A minibinder against a GAF domain-containing protein from Thalassospira

The starting design is a helical minibinder of 73 residues: SKKRRKSFIKAMIDFIPAQASQVTGLPVEEVQKVMKEGKSPEEMYEVLKKKGKLSKEAEKELKELLKDLKKLE

Its target is a GAF domain-containing protein from Thalassospira: MRATAKGMDTMLGQMRDVTDIIAATALRYYPDGGERIYSTHPDRFPDAGFKRFEDAPTMARVRDAKAPVLTNGLEALQAGFPDWQRIVDGGCDAIVNIPVRAPSGEVLGQLNLMARAGRFSTETLARLQTIADQNASCFLDQTSREIL

Backbone model:
Amino acid sequence: MRATAKGMDTMLGQMRDVTDIIAATALRYYPDGGERIYSTHPDRFPDAGFKRFEDAPTMARVRDAKAPVLTNGLEALQAGFPDWQRIVDGGCDAIVNIPVRAPSGEVLGQLNLMARAGRFSTETLARLQTIADQNASCFLDQTSREIL
Amino acid sequence: SKKRRKSFIKAMIDFIPAQASQVTGLPVEEVQKVMKEGKSPEEMYEVLKKKGKLSKEAEKELKELLKDLKKLE
Repeated sequence: MRATAKGMDTMLGQMRDVTDIIAATALRYYPDGGERIYSTHPDRFPDAGFKRFEDAPTMARVRDAKAPVLTNGLEALQAGFPDWQRIVDGGCDAIVNIPVRAPSGEVLGQLNLMARAGRFSTETLARLQTIADQNASCFLDQTSREIL
Repeated sequence: SKKRRKSFIKAMIDFIPAQASQVTGLPVEEVQKVMKEGKSPEEMYEVLKKKGKLSKEAEKELKELLKDLKKLE
């Protein structure tokens, strides 16, 4: 089940008050990977499909570190991101992968925010993480929301 | 606010091991252990360099991350 697009749009709006974000995607985590559940630009950045953690080292790193992973600038993107061209074609040369954390500390999923390089200072990342934490319910499955 | 500043420092402390894991290719838990046990940025760097696979760019980035970590402590 996908999180509601309305909840994702609201959270992204809050994040856009902090910094200039061009595109965003989200994945909901399962034990073996992440399901794509949201994209601002689905024609370029899919909003469906599944990525296994064993095939996605950066996604596994976000889960394990419970902290953002930043790829900032064209050189970093080209050096460390296999699909860097797709991001550049979208007008971006930076991406940050931000864990969405439940109050328990469990990482429920992640946001991928794409922008021009320099938009993600460490102070900015701390503010974005706070917003993600405050909106973690967007990543709960349908059953968990209905029980509440 | 003072609460926002504490949250910022916490986020920085969490961010640095995640970023170091990315540039070294090492599992996050392994990087966190080295950083917890290390006495200096130079010691941490040498341990991580021997365990990981670093490009020239990654070496520079790792050194900066470890300097930043020690500034926060």

Every structure here is modelled, and every verdict on binding is a prediction drawn from those models rather than a measurement.

The binder lies against the target mainly through its first helix. Binder F8, A11 and M12 rest on a target helix bearing T122, E123 and A126, while binder F15 fits among target P68, T122 and L125. Binder Q19 and Q22 both hydrogen-bond to the backbone of L70, in a target strand, and binder S21 hydrogen-bonds to target R61. From the second helix, binder V28 leans on target R61, D64 and A65. Each step changes the template, meaning the best binder so far.

1. Does S21Y strengthen the predicted binding of the binder to the target? No, it gets much weaker. The serine lies against target R61 and hydrogen-bonds to it, whereas the tyrosine variant cannot be placed reliably on the target. Tyrosine keeps a hydroxyl but carries it beyond a large ring, which probably does not fit here.

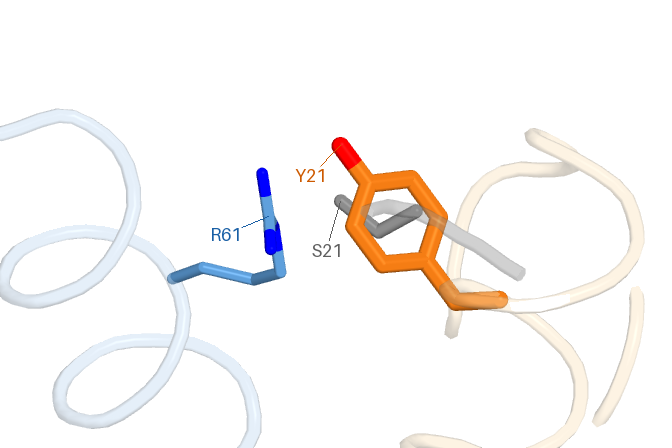
S21Y beside target R61, with the old side chain in gray, the new one in orange and the target residue in blue. Dashes in these pictures mark polar contacts in a single prediction; the text follows the consensus of the predictions, so the two can differ.

2. True or false: M12R+A18S would boost the binder's modelled affinity? False; it falls steeply, and the binding position becomes uncertain. In the template, binder M12 rests on target T122, and binder A18 grazes target R61, A65, A67, P68 and V69. Both changes bring polar groups to nonpolar positions on the first helix, and either could be responsible.

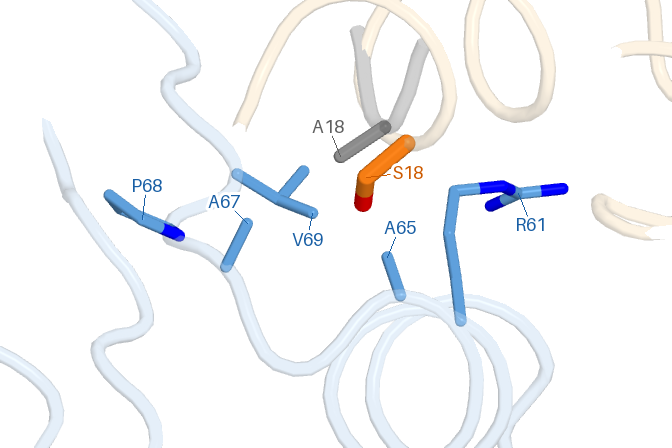
A18S laid onto the template's pose, with target R61, A65, A67, P68 and V69.

3. Does the A11R+A18V variant show enhanced computed affinity over the template? No, it is diminished. Binder A11 sits on target A126, and binder A18 also lies close to the target surface. The variant has no dependable pose to inspect. Larger side chains may hold the helix away, though their separate effects are unknown.

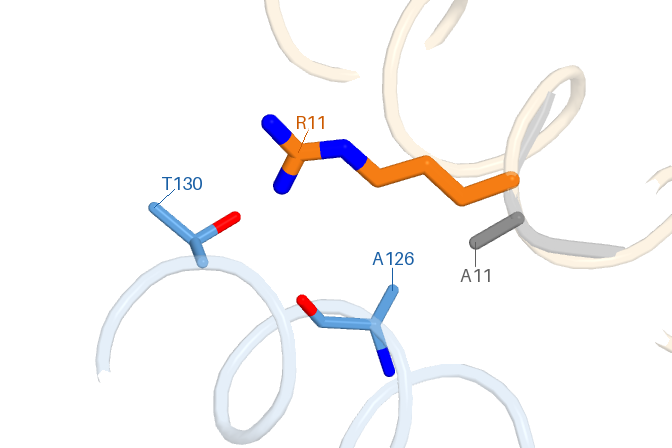
A11R overlaid on the template's pose, with target A126 and T130.

4. Does S7T+Q22N strengthen predicted binding? Yes, it does, and both changes enter the template. Binder T7 only brushes target T130, as the serine did. Binder N22 keeps the glutamine's contacts with target R61 and V69 and its hydrogen bond to the target's L70 backbone. A shorter amide may make that bond with less flexibility to lose, but this step alone cannot divide the credit.

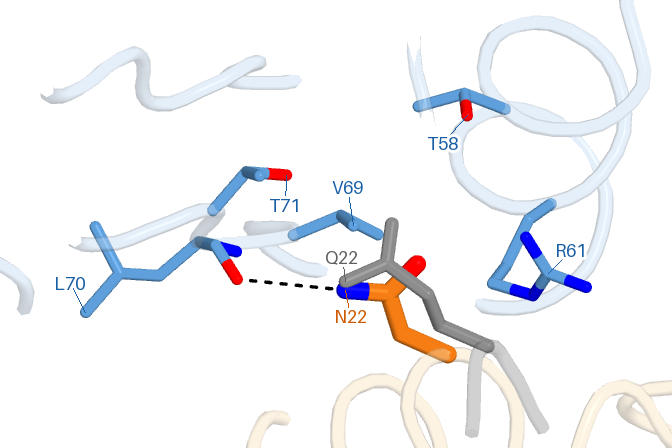
Q22N among target T58, R61, V69, L70 and T71.

5. True or false: V31I+P41A would raise the expected affinity? False; it goes down. These positions, in the binder's second and third helices, have no lasting contact with the target before or after. Elsewhere, binder F8 trades target T122 for A126, and binder E57 comes near the similarly negative target E75. The changes may act indirectly, by altering how the helices sit together.

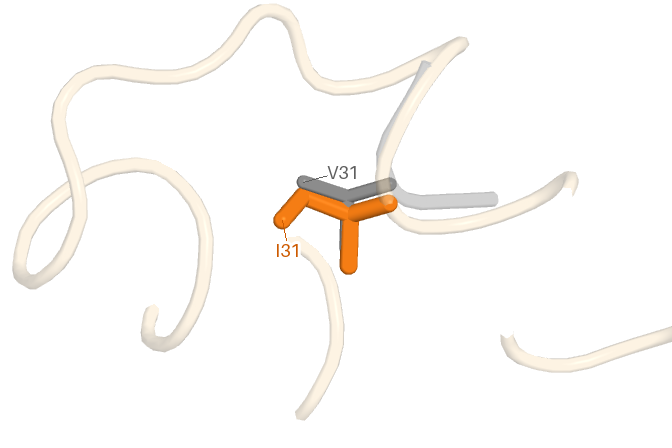
V31I, with no target residue close enough to be drawn.

6. Does V31I alone show enhanced predicted affinity over the template? No, it is diminished. Binder residue 31 still makes no stable target contact, yet binder F8 again moves from target T122 to A126, which binder M12 now touches too. Binder S21 and V28 lose their packing against target R61, and binder E57 approaches target E75. One extra methylene appears enough to disturb the binding face from a distance.

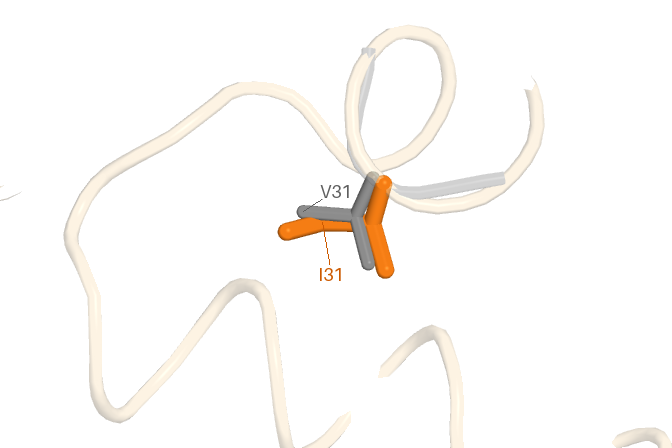
V31I, with the old binder laid onto the new pose and no target residue in range.

7. Does L26Q strengthen binding in the model? No, it becomes far weaker. Binder L26, in the loop after the first helix, only skims target R61, and the variant finds no convincing placement. So slight a contact hardly explains the loss. The leucine may instead supply hydrophobic packing within the binder that a polar glutamine cannot.

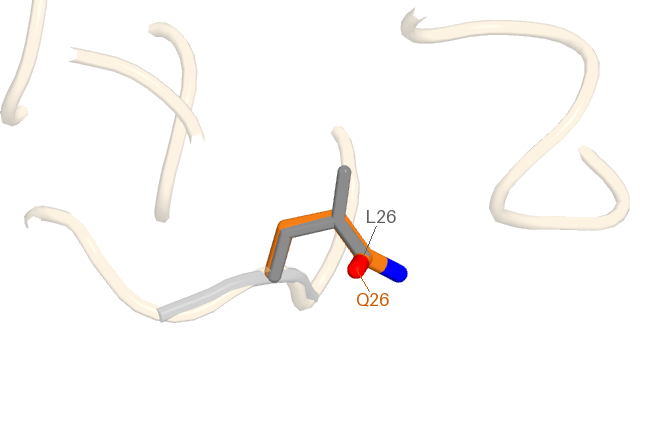
L26Q laid onto the template's pose, with no target residue near enough to show.

8. True or false: V28I+V31I would boost computed affinity? False; it drops. Binder V28 nestles against target R61, D64 and A65, but isoleucine holds none of these contacts, and binder residue 31 stays off the interface. Binder F15 gains target L70, while binder S21 stops packing against target R61. Since V31I is unfavorable alone, the share belonging to V28I is unclear here.

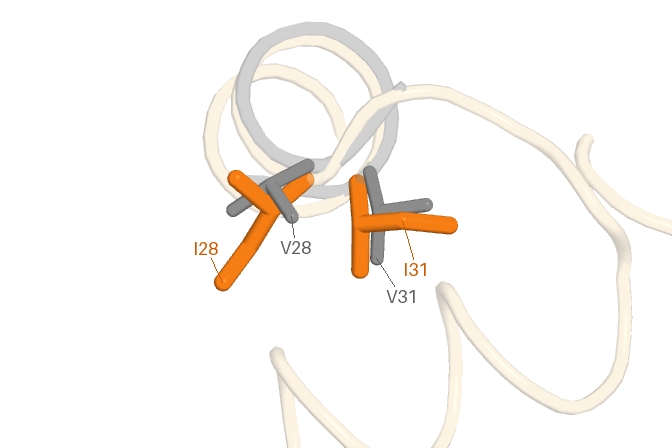
V28I+V31I, with the old binder superimposed on the new pose.

9. Does the M12Y+N22K variant show enhanced modelled affinity? No, it is greatly diminished. Binder Y12 touches target T122 as the methionine did. Binder K22 lies along target R61, V69 and L70, and binder F15 also reaches that leucine, but the backbone hydrogen bond from position 22 is gone. Losing the amide is a plausible cause, although the tyrosine may contribute.

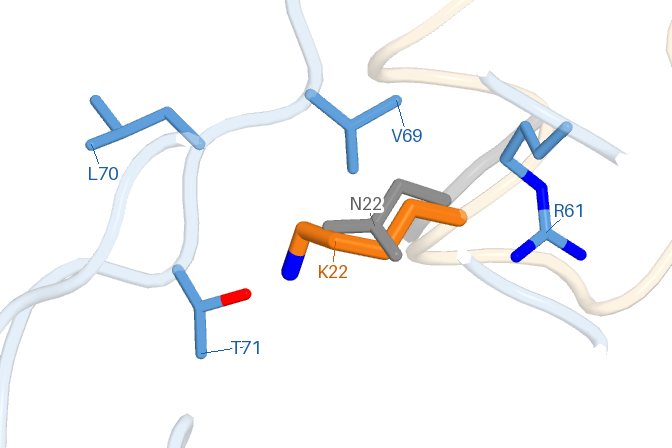
N22K with target R61, V69, L70 and T71.

10. Does K39L strengthen the binder's predicted hold on the target? Yes, it strengthens it, and L39 joins T7 and N22 in the template. Neither lysine nor leucine in this binder loop keeps in touch with the target. The only new feature, binder E57 nearing target E75, should if anything repel, so the contacts do not explain the gain.

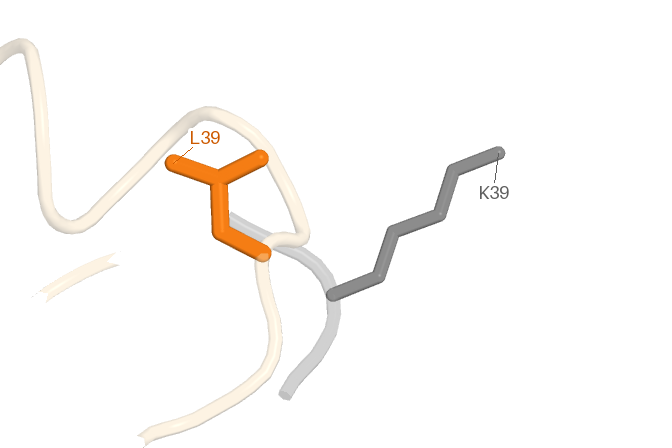
K39L, with no target residue close enough to appear.

11. True or false: V31I would boost expected affinity now that the binder carries L39? False; it goes down sharply. Neither side chain engages the target, and no contacts change elsewhere to account for the loss. Taken with the earlier steps, this suggests that the binder's own packing suits valine better than the larger isoleucine.

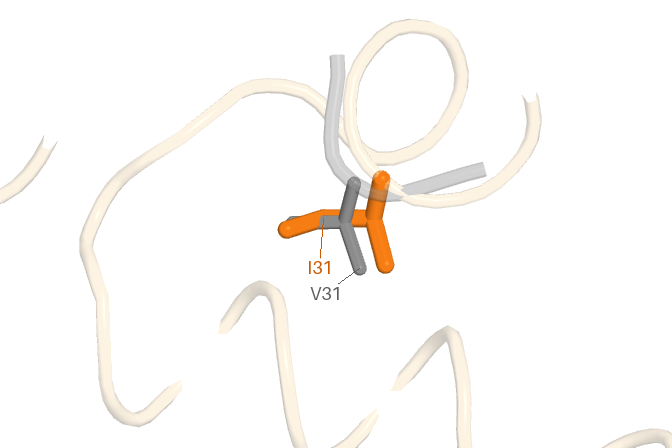
V31I in close-up, without any neighboring target residue to draw.

12. Does the V28I variant show enhanced computed affinity over the template? No, it is diminished. With the change now isolated, binder residue 28 again loses target R61, D64 and A65, and binder S21 again loses its packing on that arginine. Valine seems to match this patch of target helix closely, and a larger hydrophobic side chain ends up touching less of it.

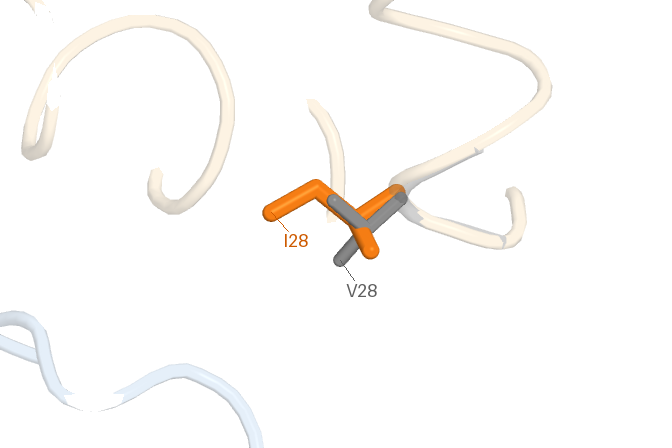
V28I, with the old binder laid onto the new pose.

13. Does F8R strengthen modelled binding? No, it gets much weaker. The ring of binder F8 covers target T122 and E123. Arginine might seem a partner for that glutamate, but it lands near the positive target R127. The pose shifts, and target R61 loses its hydrogen bond to binder S21 and its packing with binder S21 and V28. Lost ring packing and charge repulsion probably both contribute.

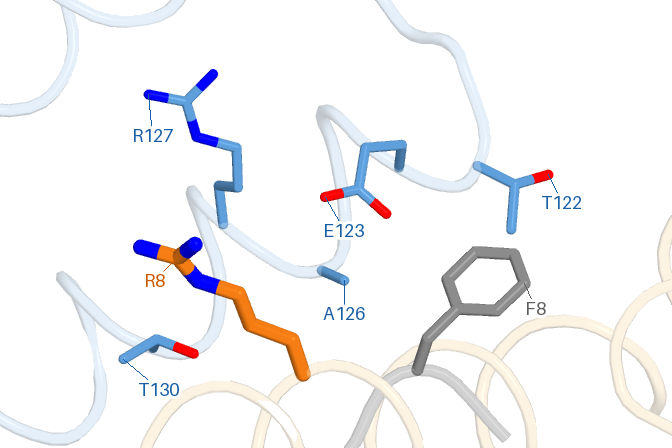
F8R with target T122, E123, A126, R127 and T130.

14. True or false: N22Q would boost predicted affinity? False; it declines. Restoring the binder's original glutamine preserves the packing on target R61 and V69 and the hydrogen bond to the target's L70 backbone. With the partners unchanged, the difference may lie in geometry or flexibility. This reversal isolates position 22 and suggests that asparagine contributes to the gain in step 4.

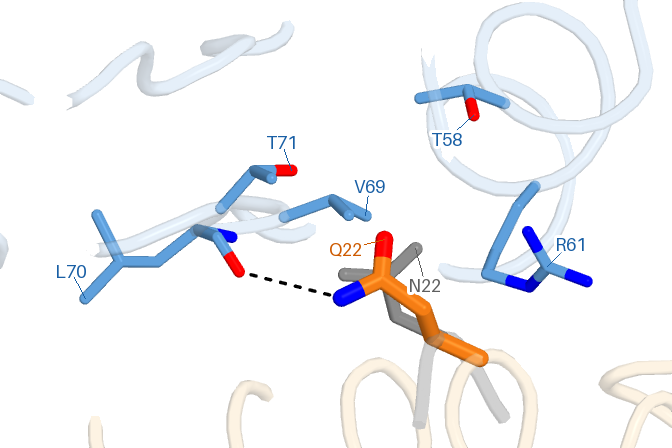
N22Q among target T58, R61, V69, L70 and T71.

15. Does the D14E variant show enhanced affinity in the model? No, it is comparable, and the template keeps D14. On the binder's first helix, the aspartate only grazes target A67 and R101, while the longer glutamate forms a salt bridge with that arginine. The attraction may be offset by the cost of shedding water and ordering a longer side chain.

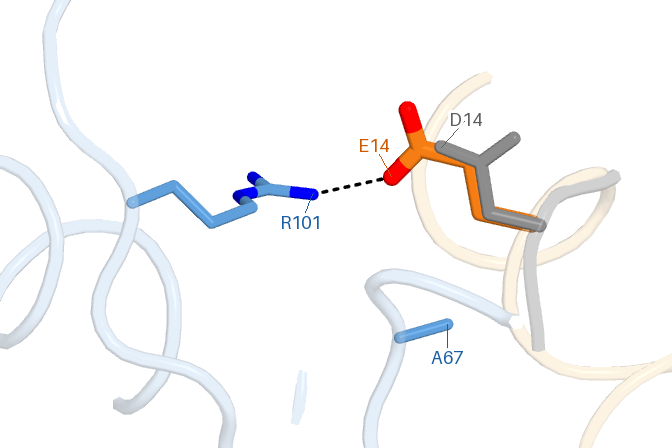
D14E beside target A67 and R101.

16. Does D14E+N22Q strengthen computed binding? No, it becomes far weaker. Binder E14 again pairs with target R101, and binder Q22 keeps the asparagine's partners, target R61, V69 and L70. The pair fares worse than either change alone, for reasons the contacts do not reveal.

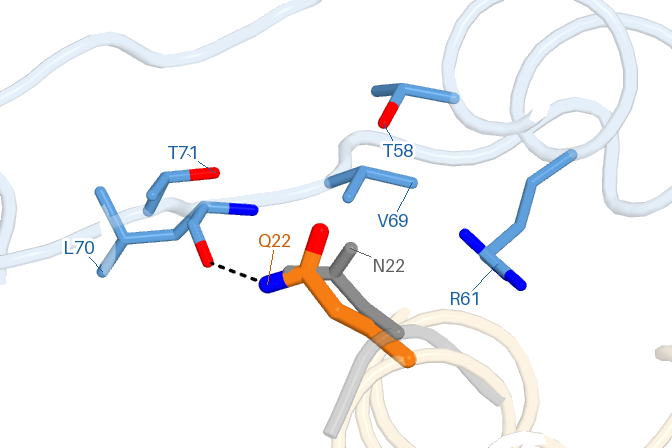
N22Q with target T58, R61, V69, L70 and T71 around it.

17. True or false: P41A would boost the binder's expected affinity? True, it goes up, and A41 enters the template. Neither residue has a persistent target contact, so the benefit is presumably indirect, perhaps through how the binder's third helix begins once the proline ring is gone. In step 5, V31I may have masked this benefit, though that template also differs.

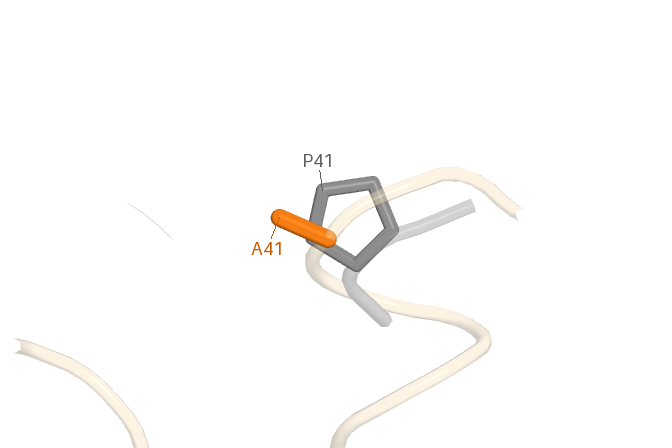
P41A, with no target residue within drawing range.

18. Does the Q19V+E57F variant show enhanced predicted affinity over the template? No, it is greatly diminished, and no trustworthy pose emerges. Binder Q19 touches target L70 and hydrogen-bonds to its backbone, a bond that valine's side chain cannot make. E57F, in the binder's fourth helix, removes a negative charge near target E75 but adds a bulky ring. The missing bond is a likely cause, but neither change is tested alone.

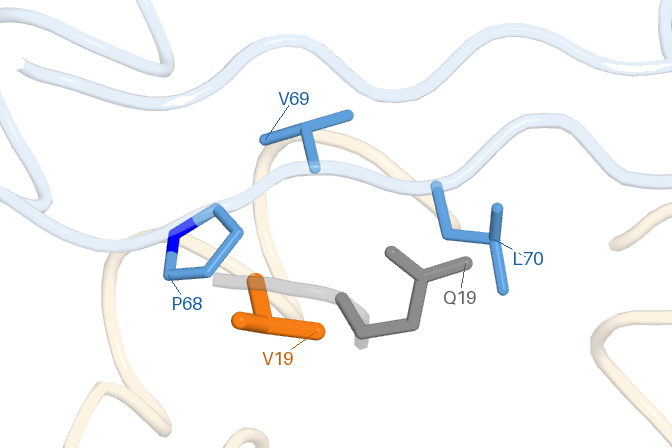
Q19V laid onto the template's pose, with target P68, V69 and L70.

The best design carries S7T+Q22N+K39L+P41A and is predicted to bind far better than the start, with a confidently modelled interface. Its sequence is: SKKRRKTFIKAMIDFIPAQASNVTGLPVEEVQKVMKEGLSAEEMYEVLKKKGKLSKEAEKELKELLKDLKKLE

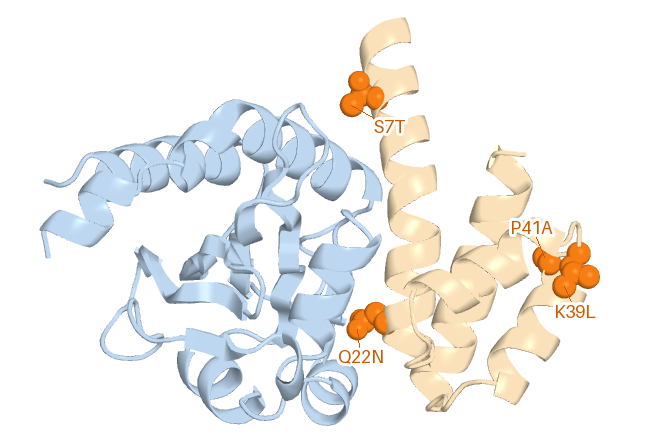
The final complex, with the target in pale blue, the binder in pale orange and the side chains changed by S7T+Q22N+K39L+P41A as orange spheres.

What, then, does this target want from a binder? The predictions favor a helix that begins with nonpolar contacts: an aromatic F8 on target T122 and E123, a small A11 on target A126, M12 on target T122, and an aromatic F15 among target P68, L70, T122 and L125. Farther along, they favor polar side chains, with the amides of binder Q19 and N22 bonding to the target's L70 backbone and a small binder S21 bonding to target R61. Binder V28 completes the face against target R61, D64 and A65. In the final model, binder R4 and D14 also form salt bridges with target E123 and R101 respectively, though lengthening the aspartate brings no predicted gain.

Away from that face, the predictions favor L26, V31, L39 and A41 in the binder. They argue against arginine at binder position 8, tyrosine at 21, the longer amide at 22, glutamine at 26 and isoleucine at 28 or 31. Less certainly, because those changes come in pairs, they discourage enlarging binder A11 or A18 and replacing binder M12 or Q19.